Shaping a helical minibinder against a bacterial cytochrome c

A tryptophan set among three histidines marks this site on a cytochrome c from Alphaproteobacteria. Nearby lie an arginine-rich loop, a hydrophobic patch and a helix bearing more arginines. All structures and outcomes described here are computed, and none comes from an experiment.

Target sequence: MRRTVIAAGIGVLLLAAGAGWWYGATAVRAPATSAADQAALLATGERTYANNCVECHGPAGGGQPDWRQRKANGRMPAPPLNGTGHTWHHPDPHLYAVVSKGVAALAPEGYQSDMKGFGDKLSERETRAVIAYVKQWWAAEIRARQKDITERATSSR

Starting binder: QSKKEEAQSILDEIQDIIKDIKETIYEIKNGKLDKQEKASEIFELIDLLYALYDLADLLHDLFNQ

Here is the predicted structure of the unmutated complex.
């Protein structure tokens, strides 16, 4: 009975480790399908960022120098996207609108901005992907706070 | 204690936003801005006010948990 309980306990741990490994292979496939979908989305976001965003926002989303100060030509420098700017203070629909439509389309008539809309160039998925990609630079607590901001903005609170 | 640290971090961000709001208001009041430049500063102000509201709402919810 003690050897059967120990063997069942070891068998449960090995079956749980093996079943955890095997269900980790299959059941992690359901969460890993979600994780694999996220990895594919981030890979799309990285390529989208490199092709469209990096020239202005920098290779690690650091933005331009003195980004809080309007330039001599009256336009705002590209802000950081790495969690040290104001990007995470806004819900996802707002971030999407900025990328898709550009800043000037959301601003009063005659506003001039170097942040053009990408809706004619980027698919909906590419736009979501680049937003997901820049969020990976954020500290985990910043991502969680911005997720909460998004949830509040999209609910009927 | 983790709640107190989170609240302090949110308050620090709120203080940073308030500093930016004050600087933006100063430029609107005292800057020699043409019509388009003033519209730009007002747009920035509105954006900062939305950010402030969102942070204040996070802080409110933290204390209501």
């Amino acid at each position: 009975m003690r050897r059967t309980v120990i063997a069942a306990g070891i068998g449960v741990l090995l079956l749980a480790a093996g079943a955890g490994w095997w269900y980790g292979a299959t059941a992690v496939r359901a969460p890993a399908t979600s994780a694999a979908d996220q990895a594919a989305l981030l890979a799309t976001g990285e390529r989208t960022y490199a092709n469209n965003c990096v020239e202005c926002h920098g290779p690690a989303g650091g933005g331009q120098p003195d980004w809080r100060q309007r330039k001599a030509n009256g336009r705002m420098p590209a802000p950081p996207l790495n969690g040290t700017g104001h990007t995470w203070h806004h819900p996802d629909p707002h971030l999407y609108a900025v990328v898709s439509k550009g800043v000037a389309a959301l601003a009063p008539e005659g506003y001039q901005s170097d942040m053009k809309g990408f809706g004619d160039k980027l698919s909906e998925r590419e736009t979501r992907a680049v937003i997901a990609y820049v969020k990976q630079w954020w500290a985990a607590e910043i991502r969680a706070r911005q997720k909460d901001i998004t949830e509040r903005a999209t609910s009927s609170r | 204690q983790s709640k107190k640290e989170e609240a302090q971090s949110i308050l620090d961000e709120i203080q940073d936003i308030i500093k930016d709001i004050k600087e933006t208001i100063y430029e609107i009041k005292n800057g020699k801005l043409d019509k388009q430049e003033k519209a730009s500063e007002i747009f920035e102000l509105i954006d900062l006010l939305y950010a402030l509201y969102d942070l204040a709402d996070l802080l409110h919810d933290l204390f209501n948990q």

The binder has 65 residues, and every residue named with a higher number belongs to the target. Two binder helices lie across the target's His86, Trp88, His89 and His90. Each round makes swaps in the incumbent, the best design so far, and is judged against it.

Round 1 tries E27K/S40T. Glu27, on the first helix, has no steady partner, while Ser40, on the second, rests against the target's Tyr111. Predicted affinity rises, and both swaps are kept. Thr40 adds contact with Arg70 and Met76 and a hydrogen bond to the Gly74 backbone, plausibly because its extra methyl fills space while its hydroxyl remains available. Lys27 hydrogen-bonds to Gln69 and the Arg68 backbone, despite the neighbouring positive charge. Either swap could account for the gain.

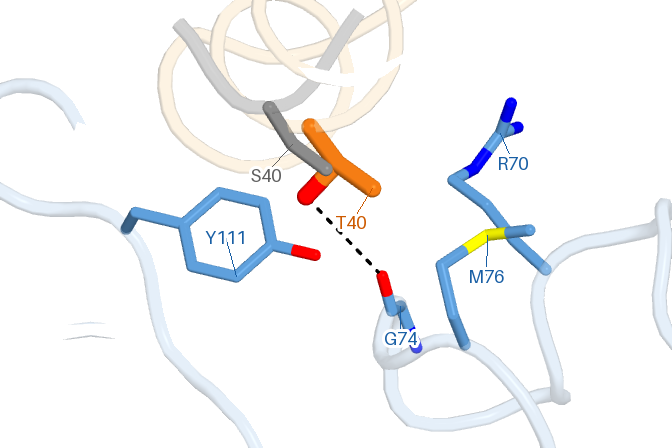
S40T, with the old side chain gray, the new one orange, and target Arg70, Gly74, Met76 and Tyr111 blue. The close-ups each come from a single predicted structure, whose polar contacts are dashed; a bond that most other predictions lack is treated as absent in the text.

Round 2 makes E13V/D61E. Glu13 lies against the target's Trp88, and Asp61 forms a salt bridge with Arg152. Computed binding goes down sharply. The variant cannot be placed reliably, so there are no new contacts to explain why. Since Glu61 keeps its charge, the less conservative Val13 is the likelier suspect.

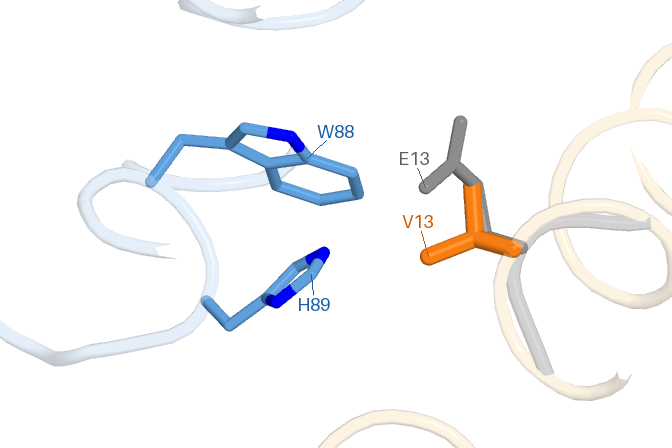
E13V laid onto the earlier design's pose, beside target Trp88 and His89.

Round 3 tests F43L/L58A. Phe43 sits in the target patch of Val103, Leu106, Ala107, Pro108 and Tyr111, while Leu58 touches Arg145, Asp148 and Ile149. The modelled interface deteriorates badly, leaving no dependable binding geometry. Shrinking both side chains probably removes too much buried surface.

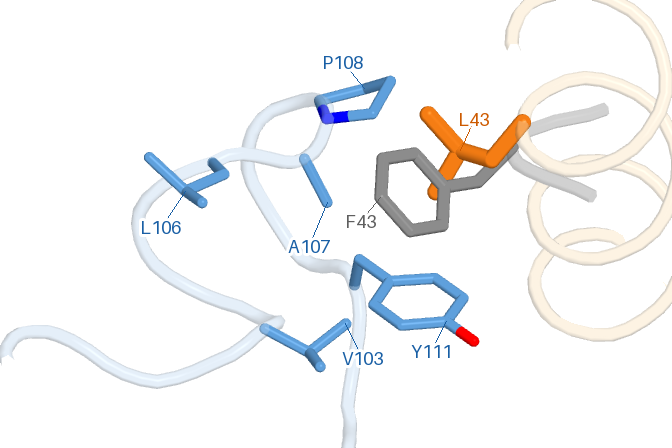
F43L among target Val103, Leu106, Ala107, Pro108 and Tyr111.

In round 4, D54E/D61I alters the aspartates that meet the target's Ile149 and Arg152, respectively. Predicted affinity is about level, and the incumbent stays. Both new residues touch the same partners, and the binder's Tyr50 gains contact with His90 and Pro91. The salt bridge at position 61 is gone, suggesting that it is dispensable or that other changes offset its loss.

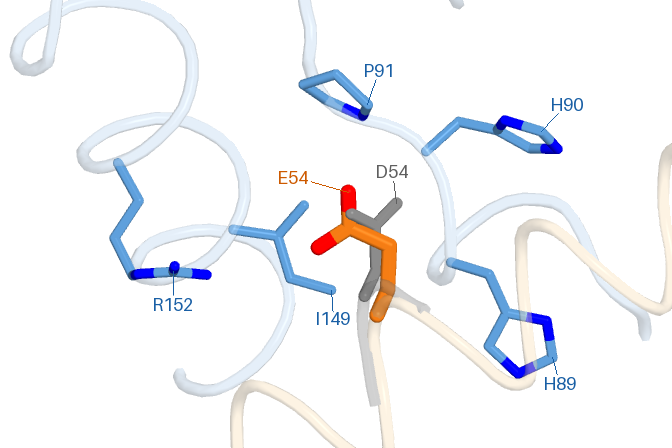
D54E with target His89, His90, Pro91, Ile149 and Arg152.

Round 5 brings Q36N/D61Y. Gln36 hydrogen-bonds to the target's Gln112, and Asp61 pairs with Arg152. The combination is expected to hurt. Asn36 only grazes Gly110 and Gln112, and Tyr61 leans on Arg152 without a charge pair. As round 4 tolerates losing that pair, the shorter reach of Asn36 may matter more.

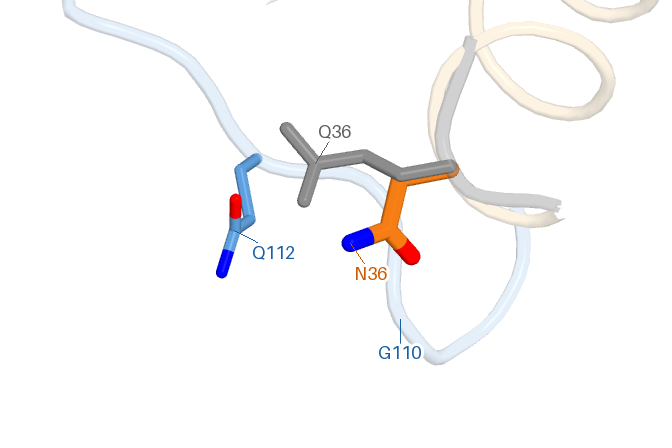
Q36N near target Gly110 and Gln112, with the old binder laid onto the new pose.

Round 6 tries I17S/E44F. Ile17 covers the target's His86 and His89, while Glu44 pairs with Arg68 and touches Met76. Predicted affinity falls steeply, and the binder's placement becomes uncertain. Lost hydrophobic contact at the histidines, or a bulky ring replacing an acid beside the basic loop, could each be responsible.

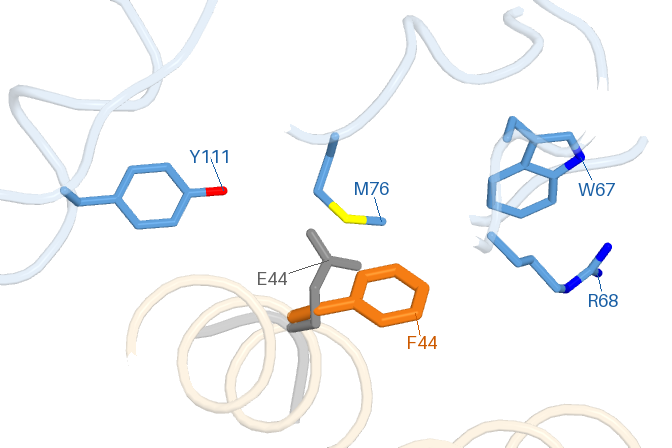
E44F beside target Trp67, Arg68, Met76 and Tyr111.

Round 7 makes D54I/L58Q. Both old residues touch the target's Ile149, and Leu58 also meets Arg145 and Asp148. Computed binding goes up greatly, and this becomes the incumbent. Ile54 gives Ile149 a hydrophobic neighbour, Gln58 hydrogen-bonds to Arg145, and the binder's Glu13 leaves Trp88 for a salt bridge with that arginine. Each new side chain seems better matched to its partner, though their contributions cannot be separated.

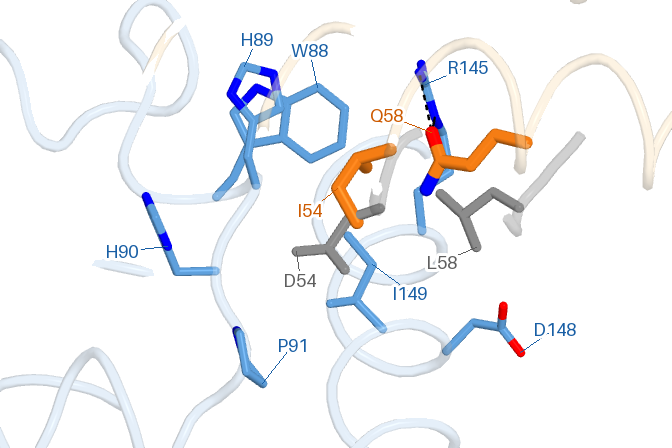
D54I/L58Q with target residues including Trp88, His89, Arg145, Asp148 and Ile149.

Round 8 tests Q1Y/K27N. Gln1 brushes the target's Glu141, and Lys27 hydrogen-bonds to Gln69. Predicted affinity falls. Tyr1 remains just as peripheral, while Asn27 has no lasting contact, which suggests that lysine's length is needed to reach the loop.

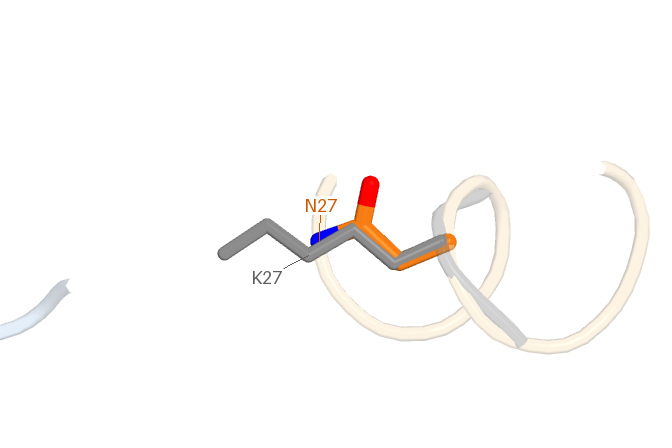
K27N, with the old binder laid onto the new pose and no target residue close enough to draw.

Round 9 introduces D20N/Q36L. Asp20 holds the target's Arg68 through a salt bridge and a backbone hydrogen bond, while Gln36 bonds to the Gly74 backbone and touches Gln112. The modelled interface deteriorates severely. Asn20 scarcely meets Arg68, and Leu36 only skims Gly110 and Gln112. The likely cost is twofold: asparagine lacks the charge, and a leucine side chain cannot hydrogen-bond.

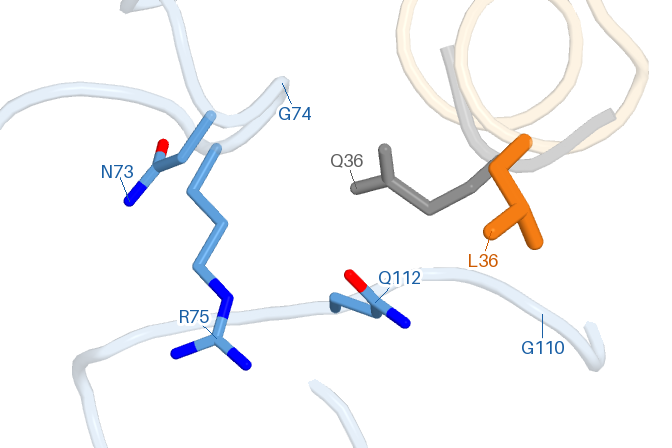
Q36L near target Asn73, Gly74, Arg75, Gly110 and Gln112.

In round 10, E44D/I54L changes the residues lying against the target's Met76 and Ile149, respectively. The pair is expected to hurt a great deal. No trustworthy pose emerges, so contacts cannot explain the result. Both swaps preserve chemical class, hinting that length or branching matters at one or both positions.

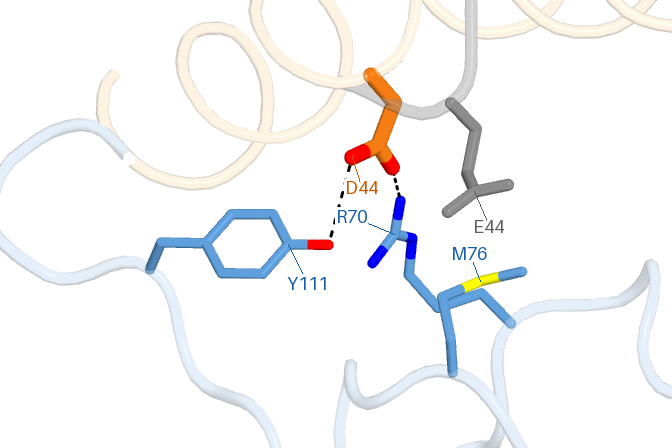
E44D with target Arg70, Met76 and Tyr111.

Round 11 tries F43V/L55S. Phe43 spans the target's Val103, Ala107, Pro108 and Tyr111, and Leu55 rests on Trp88. Computed binding goes far down. Val43 reaches only Pro108 and Tyr111, while Ser55 makes glancing contact with His89 and Arg145. As in round 3, smaller side chains appear to leave hydrophobic surface uncovered.

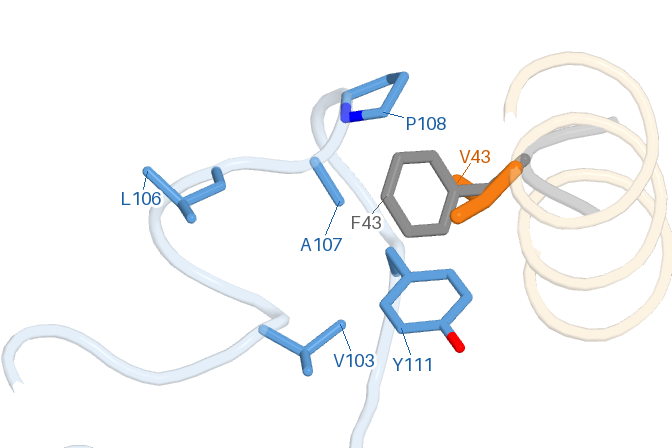
F43V among target Val103, Leu106, Ala107, Pro108 and Tyr111.

Round 12 makes E37I/Q58Y. Glu37 forms a salt bridge with the target's Arg70, and Gln58 hydrogen-bonds to Arg145. Predicted affinity falls by a wide margin. The replacements still touch those arginines, but both polar links vanish, as does the bridge from Glu13 to Arg145. Simply touching these arginines seems a poor substitute for bonding to them.

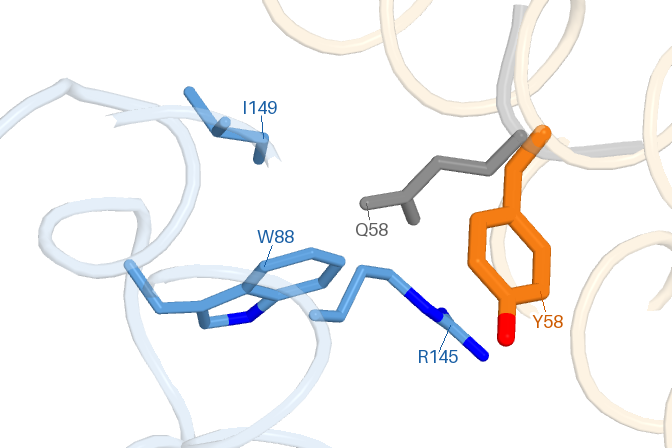
Q58Y beside target Trp88, Arg145 and Ile149.

Round 13 tests E13D/D47E. Glu13 pairs with the target's Arg145, and Asp47 hydrogen-bonds to His90. Computed binding goes down. Both interactions survive, although the binder's Leu48 loses contact with His86. The contacts offer little explanation, but the altered lengths may make the same bonds less favorable.

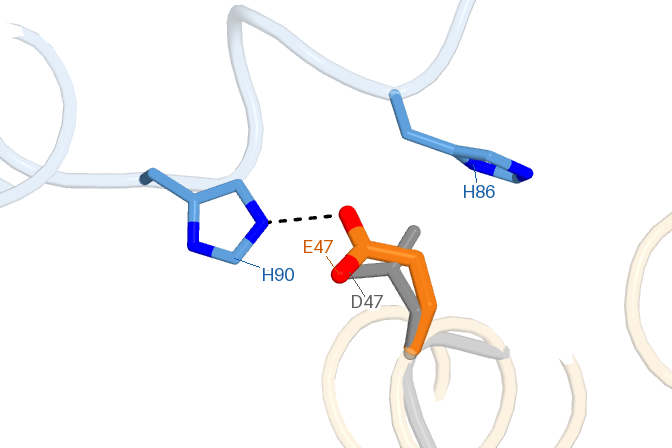
D47E with target His86 and His90.

Round 14 brings D20T/E37D, at the acids paired with the target's Arg68 and Arg70, respectively. The modelled interface deteriorates markedly. Asp37 keeps its salt bridge, but Thr20 hardly reaches Arg68, and Gln58 loses its hydrogen bond to Arg145. Together with round 9, this points to the charge at position 20, though neither round isolates it.

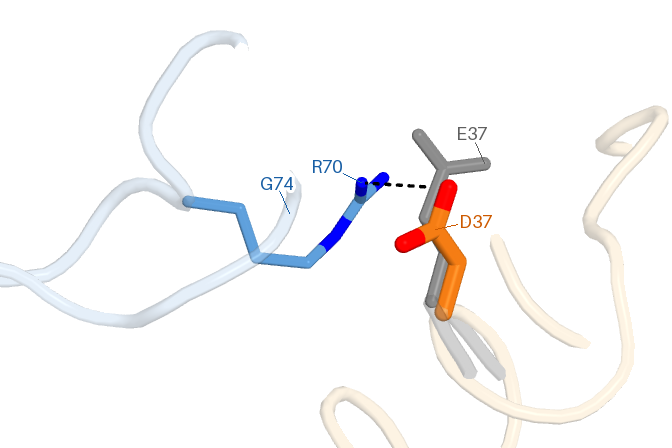
E37D near target Arg70 and Gly74.

Round 15 tries E6R/A51V. Glu6 sits near the target's like-charged Glu141, and Ala51 touches His89. The modelled interface improves, and both swaps are carried forward. Arg6 finds no steady partner, Val51 reaches His86 as well as His89, and Tyr50 gains a hydrogen bond to the His89 backbone. Relieved repulsion, fuller packing or both apparently outweigh the lost contacts of Leu48 with His86 and Leu55 with Trp88.

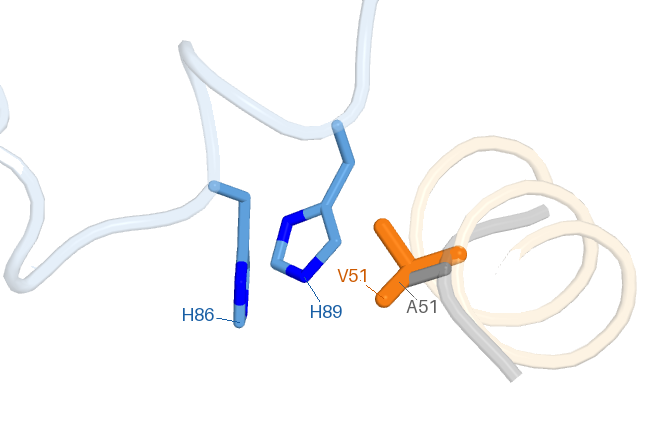
A51V beside target His86 and His89.

Round 16 makes E13V/Q58D. Both old residues engage the target's Arg145, Glu13 by a salt bridge and Gln58 by hydrogen bonds to its side chain and backbone. Predicted affinity falls heavily. Val13 settles on Trp88, and Asp58 pairs with Arg145 and Arg152 but lies near the negative Asp148. The binder shifts, breaking the hydrogen bonds from Lys27 to Gln69 and Thr40 to Gly74. The new salt bridges probably cannot repay that repulsion and disruption.

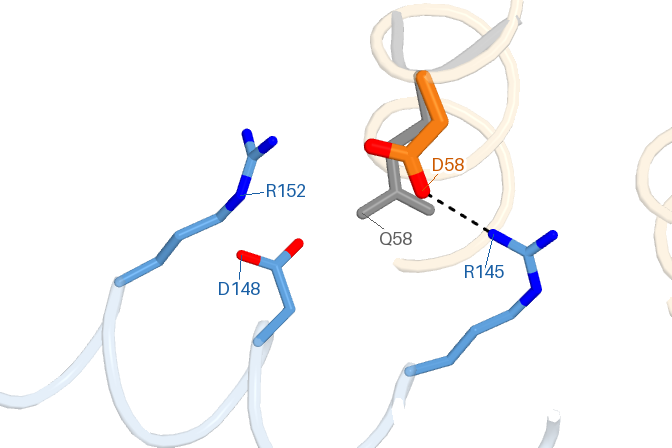
Q58D with target Arg145, Asp148 and Arg152, the old binder laid onto the new pose.

The best design overall is that of round 15, carrying E6R/E27K/S40T/A51V/D54I/L58Q. Its predicted binding is far better than that of the start, and its interface is modelled with confidence.

Final binder: QSKKERAQSILDEIQDIIKDIKETIYKIKNGKLDKQEKATEIFELIDLLYVLYILADQLHDLFNQ

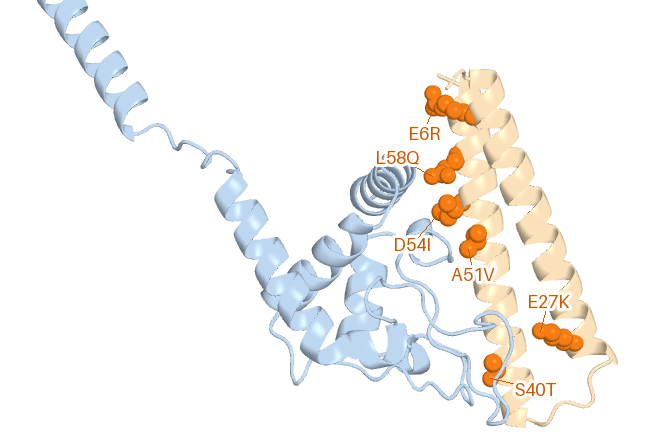
The whole final complex, with the target pale blue, the binder pale orange and side chains that differ from the start as orange spheres.

Because the swaps come in pairs, the preferences of single positions remain inferences. The predictions favor polar partners for the target's arginines: the binder's Asp20 and Glu44 for Arg68, Glu37 and Glu41 for Arg70, and Glu13 with a neutral Gln58 for Arg145. Asp57 and Asp61 pair with Arg152, though the charge at 61 looks negotiable. Along the target's loops, the favored residues are Thr40 and the long, hydrogen-bonding Lys27 and Gln36.

Between these polar anchors, the predictions favor well-fitted hydrophobic side chains: Phe43 on the patch around the target's Pro108 and Tyr111, Val51 and Leu55 at His89, and Ile54 on Ile149, with Asp47 and Tyr50 engaging His90. They disfavor shrinking those hydrophobic residues, removing the charge at positions 13 or 20, and placing acids near the target's Glu141 or Asp148. Even exchanges between aspartate and glutamate call for care, since the modelled site appears sensitive to reach as well as charge.